Nanobody designs against a Niveispirillum plasmid stabilization protein

The target was a plasmid stabilization protein from Niveispirillum, possibly a single domain of it: MASYEFSALAEEDALDIWCHIAADRPLAADRMLSRIHQAATRCAAFPGLGRRRLELSDDARVLPVDSYLLIYHAVPTGIIIDRILHAARDIDTEFSE

The starting nanobody, numbered sequentially like the target, was: QVQLQESGGGLVQAGGSLRLSCAASGRTDSPFLMAWFRQTPGKEREFVAAINWLSGSTLYADSVKGRLTISRGNAKNTVSLQMNVLKPDDTAVYYCAASYIEGGGTRLYWGQGTQVTVSS

A model of the two together, with the target as the first chain:
Amino acid sequence: MASYEFSALAEEDALDIWCHIAADRPLAADRMLSRIHQAATRCAAFPGLGRRRLELSDDARVLPVDSYLLIYHAVPTGIIIDRILHAARDIDTEFSE
Amino acid sequence: QVQLQESGGGLVQAGGSLRLSCAASGRTDSPFLMAWFRQTPGKEREFVAAINWLSGSTLYADSVKGRLTISRGNAKNTVSLQMNVLKPDDTAVYYCAASYIEGGGTRLYWGQGTQVTVSS
Repeated sequence: MASYEFSALAEEDALDIWCHIAADRPLAADRMLSRIHQAATRCAAFPGLGRRRLELSDDARVLPVDSYLLIYHAVPTGIIIDRILHAARDIDTEFSE
Repeated sequence: QVQLQESGGGLVQAGGSLRLSCAASGRTDSPFLMAWFRQTPGKEREFVAAINWLSGSTLYADSVKGRLTISRGNAKNTVSLQMNVLKPDDTAVYYCAASYIEGGGTRLYWGQGTQVTVSS
């Protein structure tokens, strides 16, 4: 059965996103978190859904979720969510360093 | 279905300490995250602290860093807020919140709140 798991960094990313939004609008924060989990579920069922981004790693795939990018890779049991980054951030810089 | 029950509020003198607790019930699984908010009359509810359940990672509002500490409690699905060096400005109703994975997404649940009053 296909499943998703968050890496330690992705869990921190999700917390950062939730808290940033929740400072003003707690319900909106949880709706964004909900959309991230829904996207992760879809990627677990269809690992090829996100575009391959070889500049990030050999097996990285990226799926946009609102203004965020869900970065993941496939494993035998489903997927691992590696990061959840804001689309305006320099992804190459985050992964190069 | 999910119920959150806060406890530990009360009256304390400035400079003192309190420990708030919140227990989540009504589900067998754990939340994705739990958080504390606070509200003073006439103001919007303010974020205080949050913790990811599995990782234990925490994040705090700038106004409370170094004085308040969120942690997982000893009992199942319980979160605590240790409040040190309390100031009159910390006077508020403190609300517990928990986000659970539900129906392919998440849902946020709230407690009823517990009053914290810090006298000068």

All structures and outcomes here came from computer prediction, and none was measured in an assay.

Trial 1. Engineered into the starting binder, N to R at position 52 and I to S at position 101 greatly loosened predicted binding. N52 in CDR2 had rested against the target's E11 and L15, and I101 in CDR3 against its H37. The variant could not be placed reliably. Crowding by arginine or loss of nonpolar contact were possible causes, and neither change was kept.

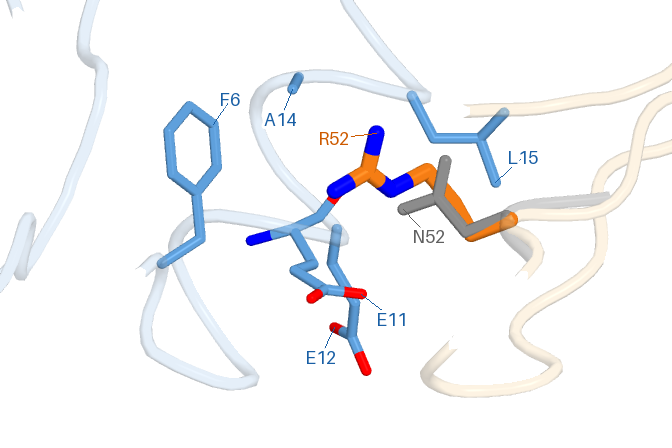
N to R at position 52 near target E11, E12 and L15, with the old side chain gray, the new one orange and target residues blue. Here and below, any dashes link polar atoms that lie close in one sampled model; a bond that most other predictions lack is treated as absent in the text.

Trial 2. With I to N at position 101 and G to N at position 105, the binder's predicted affinity fell sharply. G105 in CDR3 had only grazed the target's S34, H37 and Q38. No dependable complex emerged, and the pair was dropped. Position 101 had again turned polar, but losing glycine's flexibility could also have been responsible.

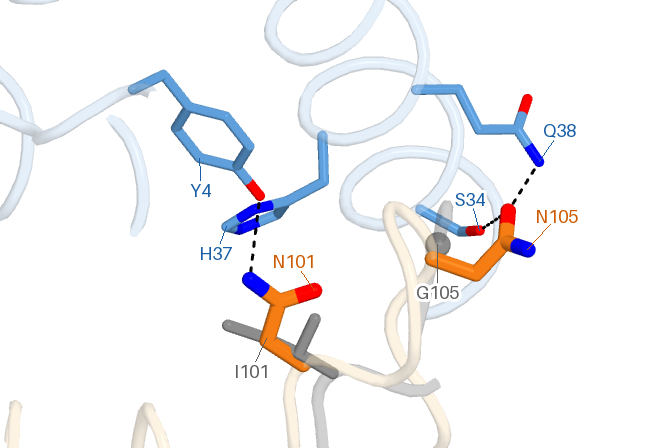
I to N at position 101 and G to N at position 105, near target S34, H37 and Q38.

Trial 3. When L to R was made at position 33, the binder was predicted to bind far worse. This CDR1 leucine had lain against the target's W18. The variant's placement was uncertain, but the lone change suggested that the site needed a nonpolar partner and could not house a long, charged one. The starting design remained the current lead.

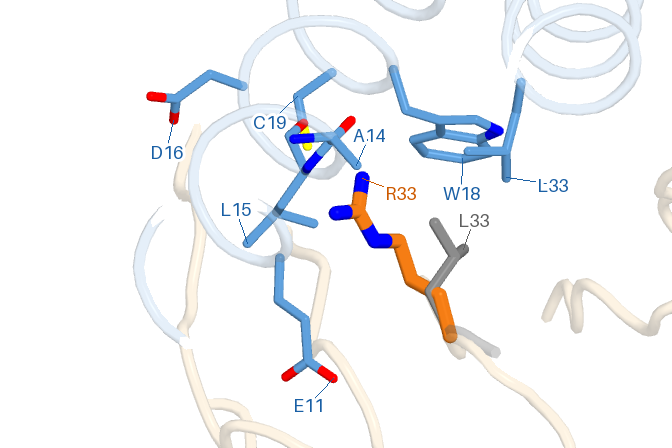
L to R at binder position 33, overlaid on the earlier design's pose near target L15, W18 and C19.

Trial 4. Engineered into the current lead, N to Q at position 52 and G to S at position 104 tightened predicted binding. Q52 kept asparagine's contacts with target E11 and L15. S104 in CDR3 preserved the main-chain hydrogen bond to target Q38 and added packing against Q38 and T41. That extra contact may have helped, though the changes were not tested separately. Both were carried forward.

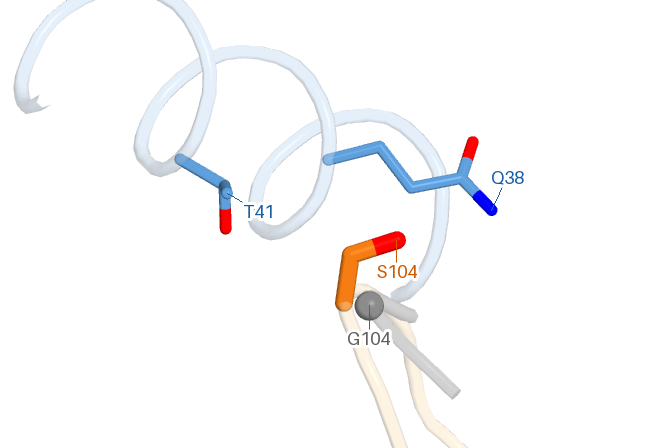
G to S at position 104, beside target Q38 and T41.

Trial 5. With A to W at position 50, predicted affinity dropped steeply. A50 in CDR2 had made only glancing contact with the target's L15, W18 and C19. The variant yielded no trustworthy structure of the complex and was discarded. Although the patch was hydrophobic, it probably left too little room for an indole ring.

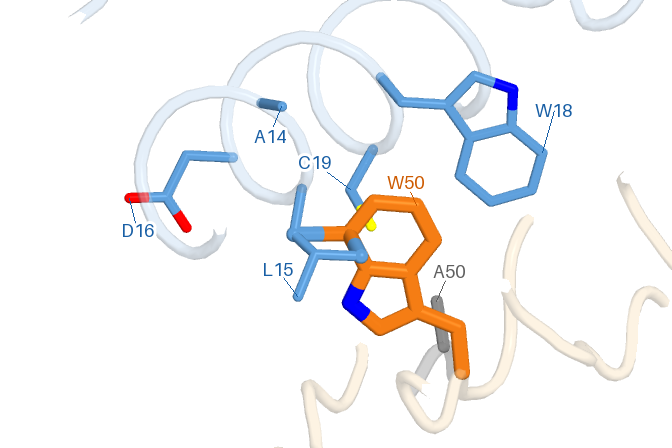
A to W at position 50, near target L15, W18 and C19.

Trial 6. When L to R was made at position 59, the binder was predicted to bind better. L59 in CDR2 had leaned on the target's L15, D16 and C19. Arginine still packed against L15 and C19, and it formed salt bridges with E12 and D16. Its hydrocarbon stem apparently did leucine's job while its positive tip paired with the acids. This variant became the current lead.

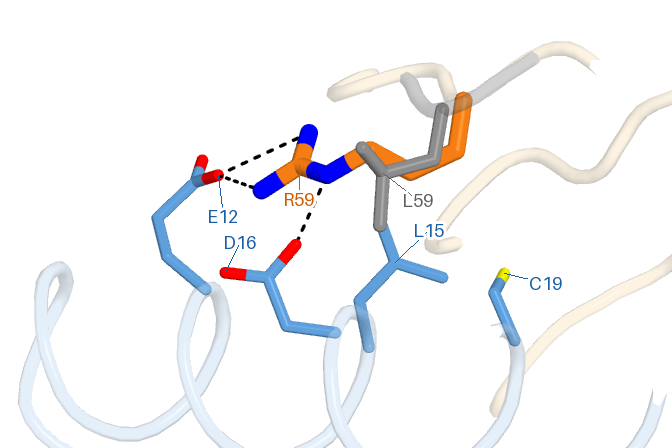
L to R at position 59, among target E12, L15, D16 and C19.

Trial 7. Engineered into the current lead, R to L at position 59 and S to T at position 99 greatly weakened predicted binding. Leucine regained its old contacts but gave up the salt bridges. In CDR3, S99 had hydrogen-bonded to target D30, whereas T99 touched target L33 instead. The setback exceeded the gain in trial 6, suggesting that threonine carried its own cost. R59 and S99 were retained.

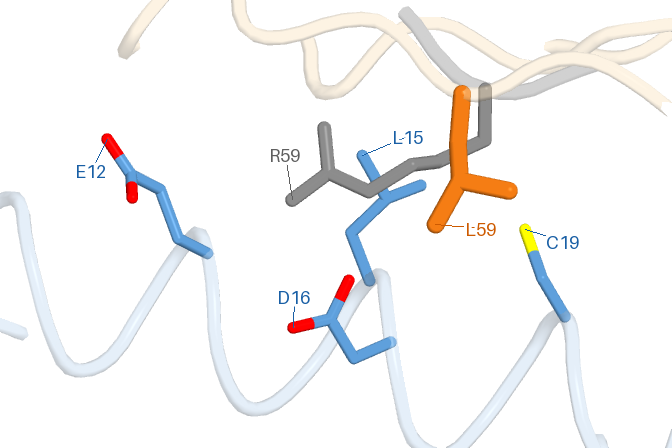
R to L at position 59, among target E12, L15, D16 and C19.

Trial 8. With S to R at position 57, predicted affinity stayed about where it was. This CDR2 residue traded a hydrogen bond to target E12 for packing and a salt bridge with it, and the binder's framework F47 picked up target A22. Because R59 already paired with E12, more positive charge may have had little to add. S57 stayed.

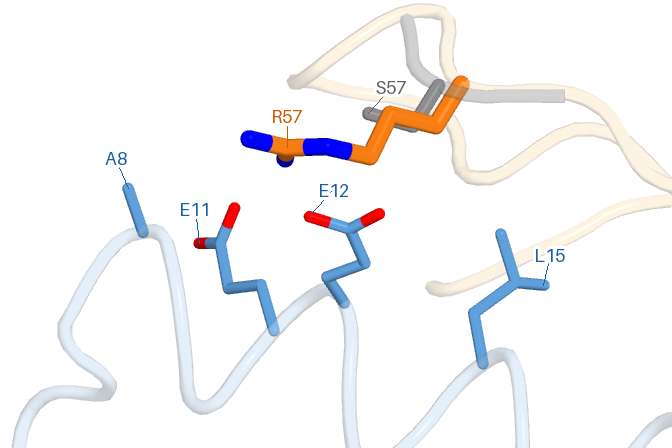
S to R at position 57, near target A8, E11, E12 and L15.

Trial 9. When S to K at position 55 and R to M at position 59 were made, the binder was expected to bind worse. S55 in CDR2 had by then only brushed target E11 and E12, and lysine settled against target A8 without pairing with either acid. Methionine made leucine's contacts but no salt bridges, and the binder's S57 lost its hydrogen bond to E12. The result fitted a preference for charge at 59, although lysine may have contributed. Neither change was adopted.

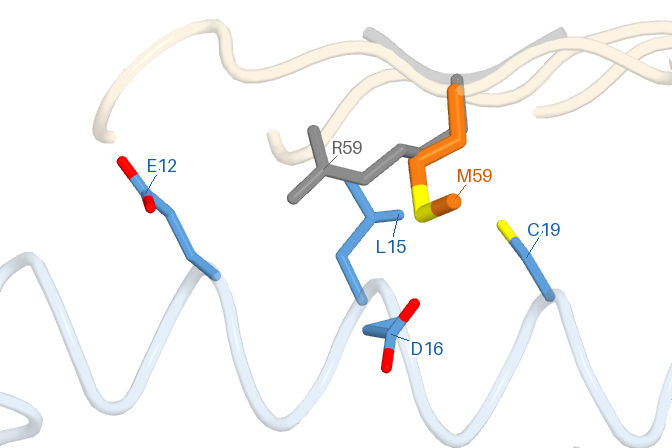
R to M at position 59, among target E12, L15, D16 and C19.

Trial 10. Engineered into the current lead, S to G at position 55 and L to A at position 108 loosened predicted binding. G55 only skimmed target E11. L108 in CDR3 had packed against target P26 and D30, with a backbone hydrogen bond to D30; alanine kept just the D30 packing. The binder's S99 and T106 also lost their hydrogen bonds to D30. New contacts from A50 to target W18 and S104 to target T41 evidently did not compensate, and the pair was dropped.

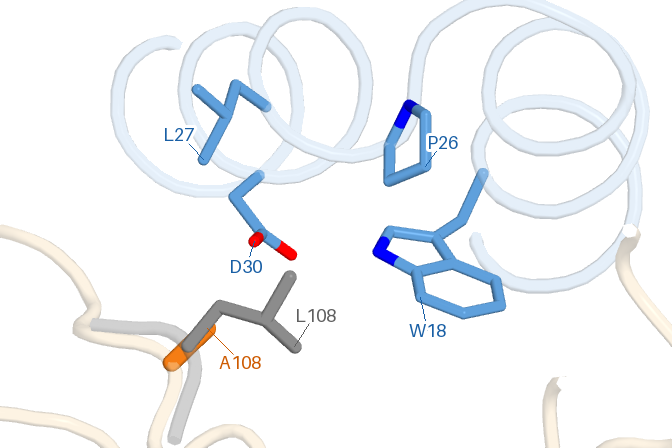
L to A at position 108, near target W18, P26 and D30.

Trial 11. With L to Y at position 108, predicted affinity fell. Tyrosine lay against target W18 and D30 but, like alanine, lacked the P26 contact and the backbone bond to D30. The binder's F47 and A50 gained contact with target A22 and W18, respectively. Leucine was kept, its size and shape seemingly better suited to holding the backbone beside D30.

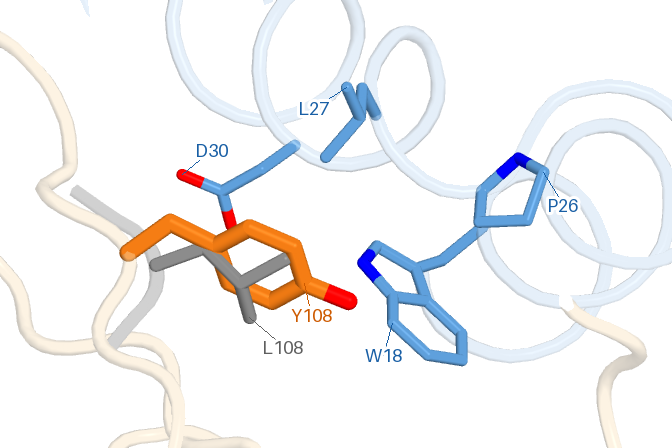
L to Y at position 108, near target W18, P26 and D30.

Trial 12. When S to M at position 104 and G to I at position 105 were made, the binder was predicted to bind worse. M104 still engaged target Q38 and T41, while I105 made little contact. The binder's T106 shifted a hydrogen bond from the backbone of target S34 to its side chain, and F32 in CDR1 lost target F6 and H37. The added bulk may have displaced both loops, and the current lead stood.

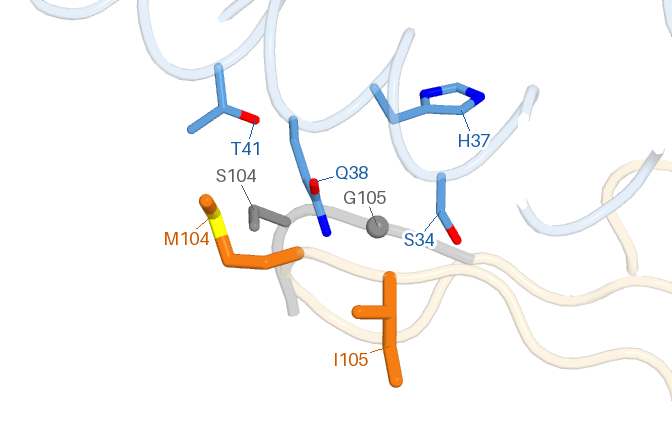
S to M at position 104 and G to I at position 105, near target S34, H37, Q38 and T41.

Trial 13. Engineered into the current lead, L to S at position 54 and I to V at position 101 strengthened predicted binding. L54 in CDR2 had scarcely reached target E11, whereas serine hydrogen-bonded to it. Valine stayed nonpolar but drew back from target H37. A hydroxyl beside an acid offered a plausible explanation, though valine's share was unknown. Both changes entered the current lead.

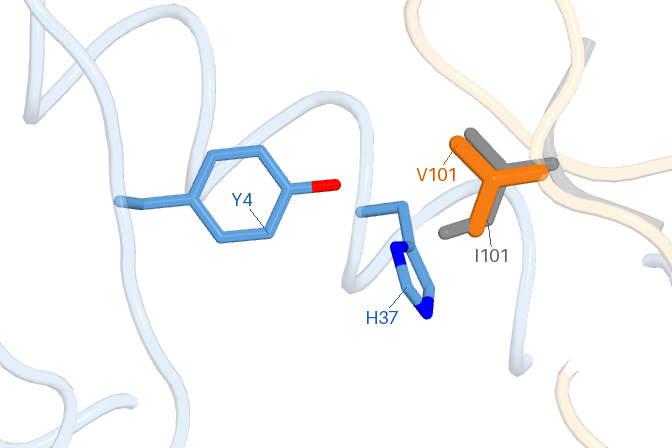
I to V at position 101, near target Y4 and H37.

Trial 14. With S to T at position 54, predicted affinity was essentially unchanged. Threonine kept the hydrogen bond to target E11, although the binder's Q52 lost one it had acquired to that residue's backbone. Either small hydroxyl side chain seemed to serve, and serine remained.

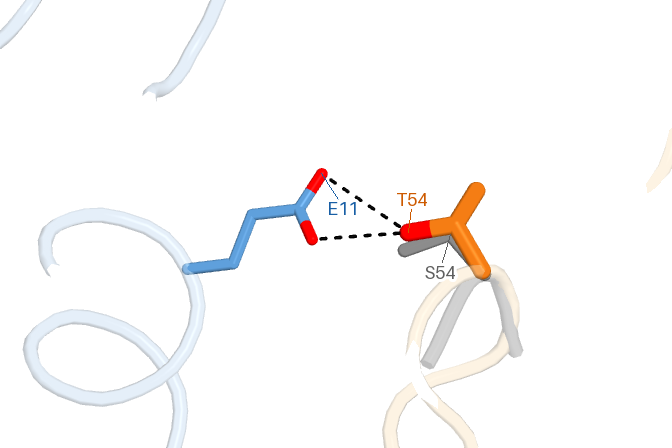
S to T at position 54, beside target E11.

Trial 15. When S to Q at position 99 and S to A at position 104 were made, the binder was expected to bind worse. Q99 still bonded to target D30, and A104 kept serine's contacts with target Q38 and T41, so these contacts did not explain the decline. Nearby, T106 lost its packing against target L33, and L108 its backbone bond to D30. The longer glutamine may have disturbed the loop. Both serines stayed.

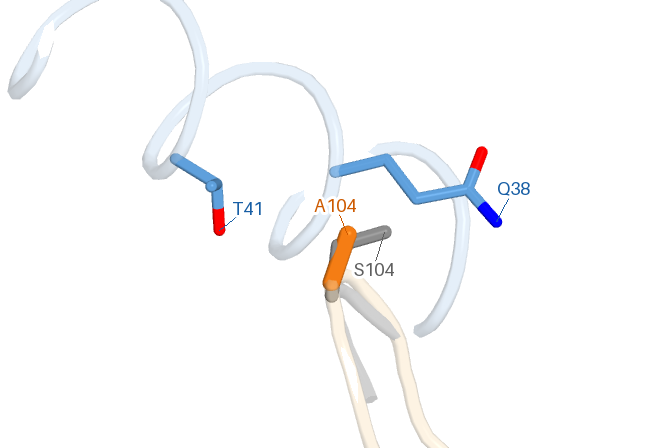
S to A at position 104, beside target Q38 and T41.

Trial 16. Engineered into the current lead, S to G at position 55 and V to F at position 101 weakened predicted binding. G55 again barely reached target E11. F101 packed against target H37, but the binder's F32 lost F6, A14 and H37. The new ring may have pushed F32 aside, although glycine's effect was never isolated. The pair was not kept.

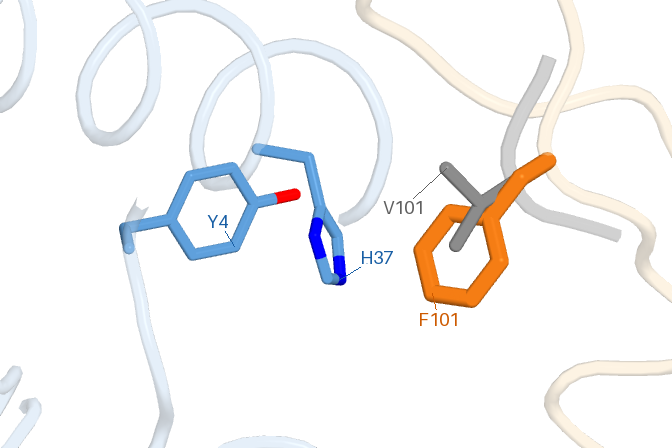
V to F at position 101, near target Y4 and H37.

The best design overall came from trial 13 and carried Q52, S54, R59, V101 and S104. It had a confidently modelled interface and was predicted to bind far better than the start.

Its sequence was: QVQLQESGGGLVQAGGSLRLSCAASGRTDSPFLMAWFRQTPGKEREFVAAIQWSSGSTRYADSVKGRLTISRGNAKNTVSLQMNVLKPDDTAVYYCAASYVEGSGTRLYWGQGTQVTVSS

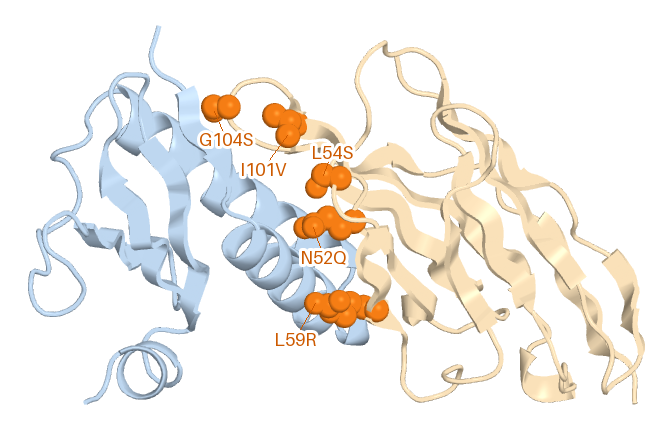
The whole final complex, with the target pale blue, the binder pale orange and side chains that differ from the start as orange spheres.

The predictions favored a hydrophobic core around the target's W18, supplied by binder L33, A35, F37 and F47, with W110 against target P26 and F32 against target F6, A14, L33 and H37. Arginine at binder position 33 and tryptophan at 50 were each strongly disfavored.

Along the target's acidic helix, they favored arginine at binder position 59 for E12 and D16, and serine or threonine at 54 for E11. Q52 also met E11, and S57 sufficed for E12, where arginine brought no clear gain.

In CDR3, the predictions favored preserving the hydrogen bonds from S99, T106 and the L108 backbone to target D30, and keeping leucine at 108 over tyrosine. Evidence from paired changes, and so less certain, pointed to serine at 99 and 104, glycine at 105 and a modest aliphatic side chain at 101. Added bulk that disturbed the D30 bonds or the packing of F32 was the main thing to avoid in this loop.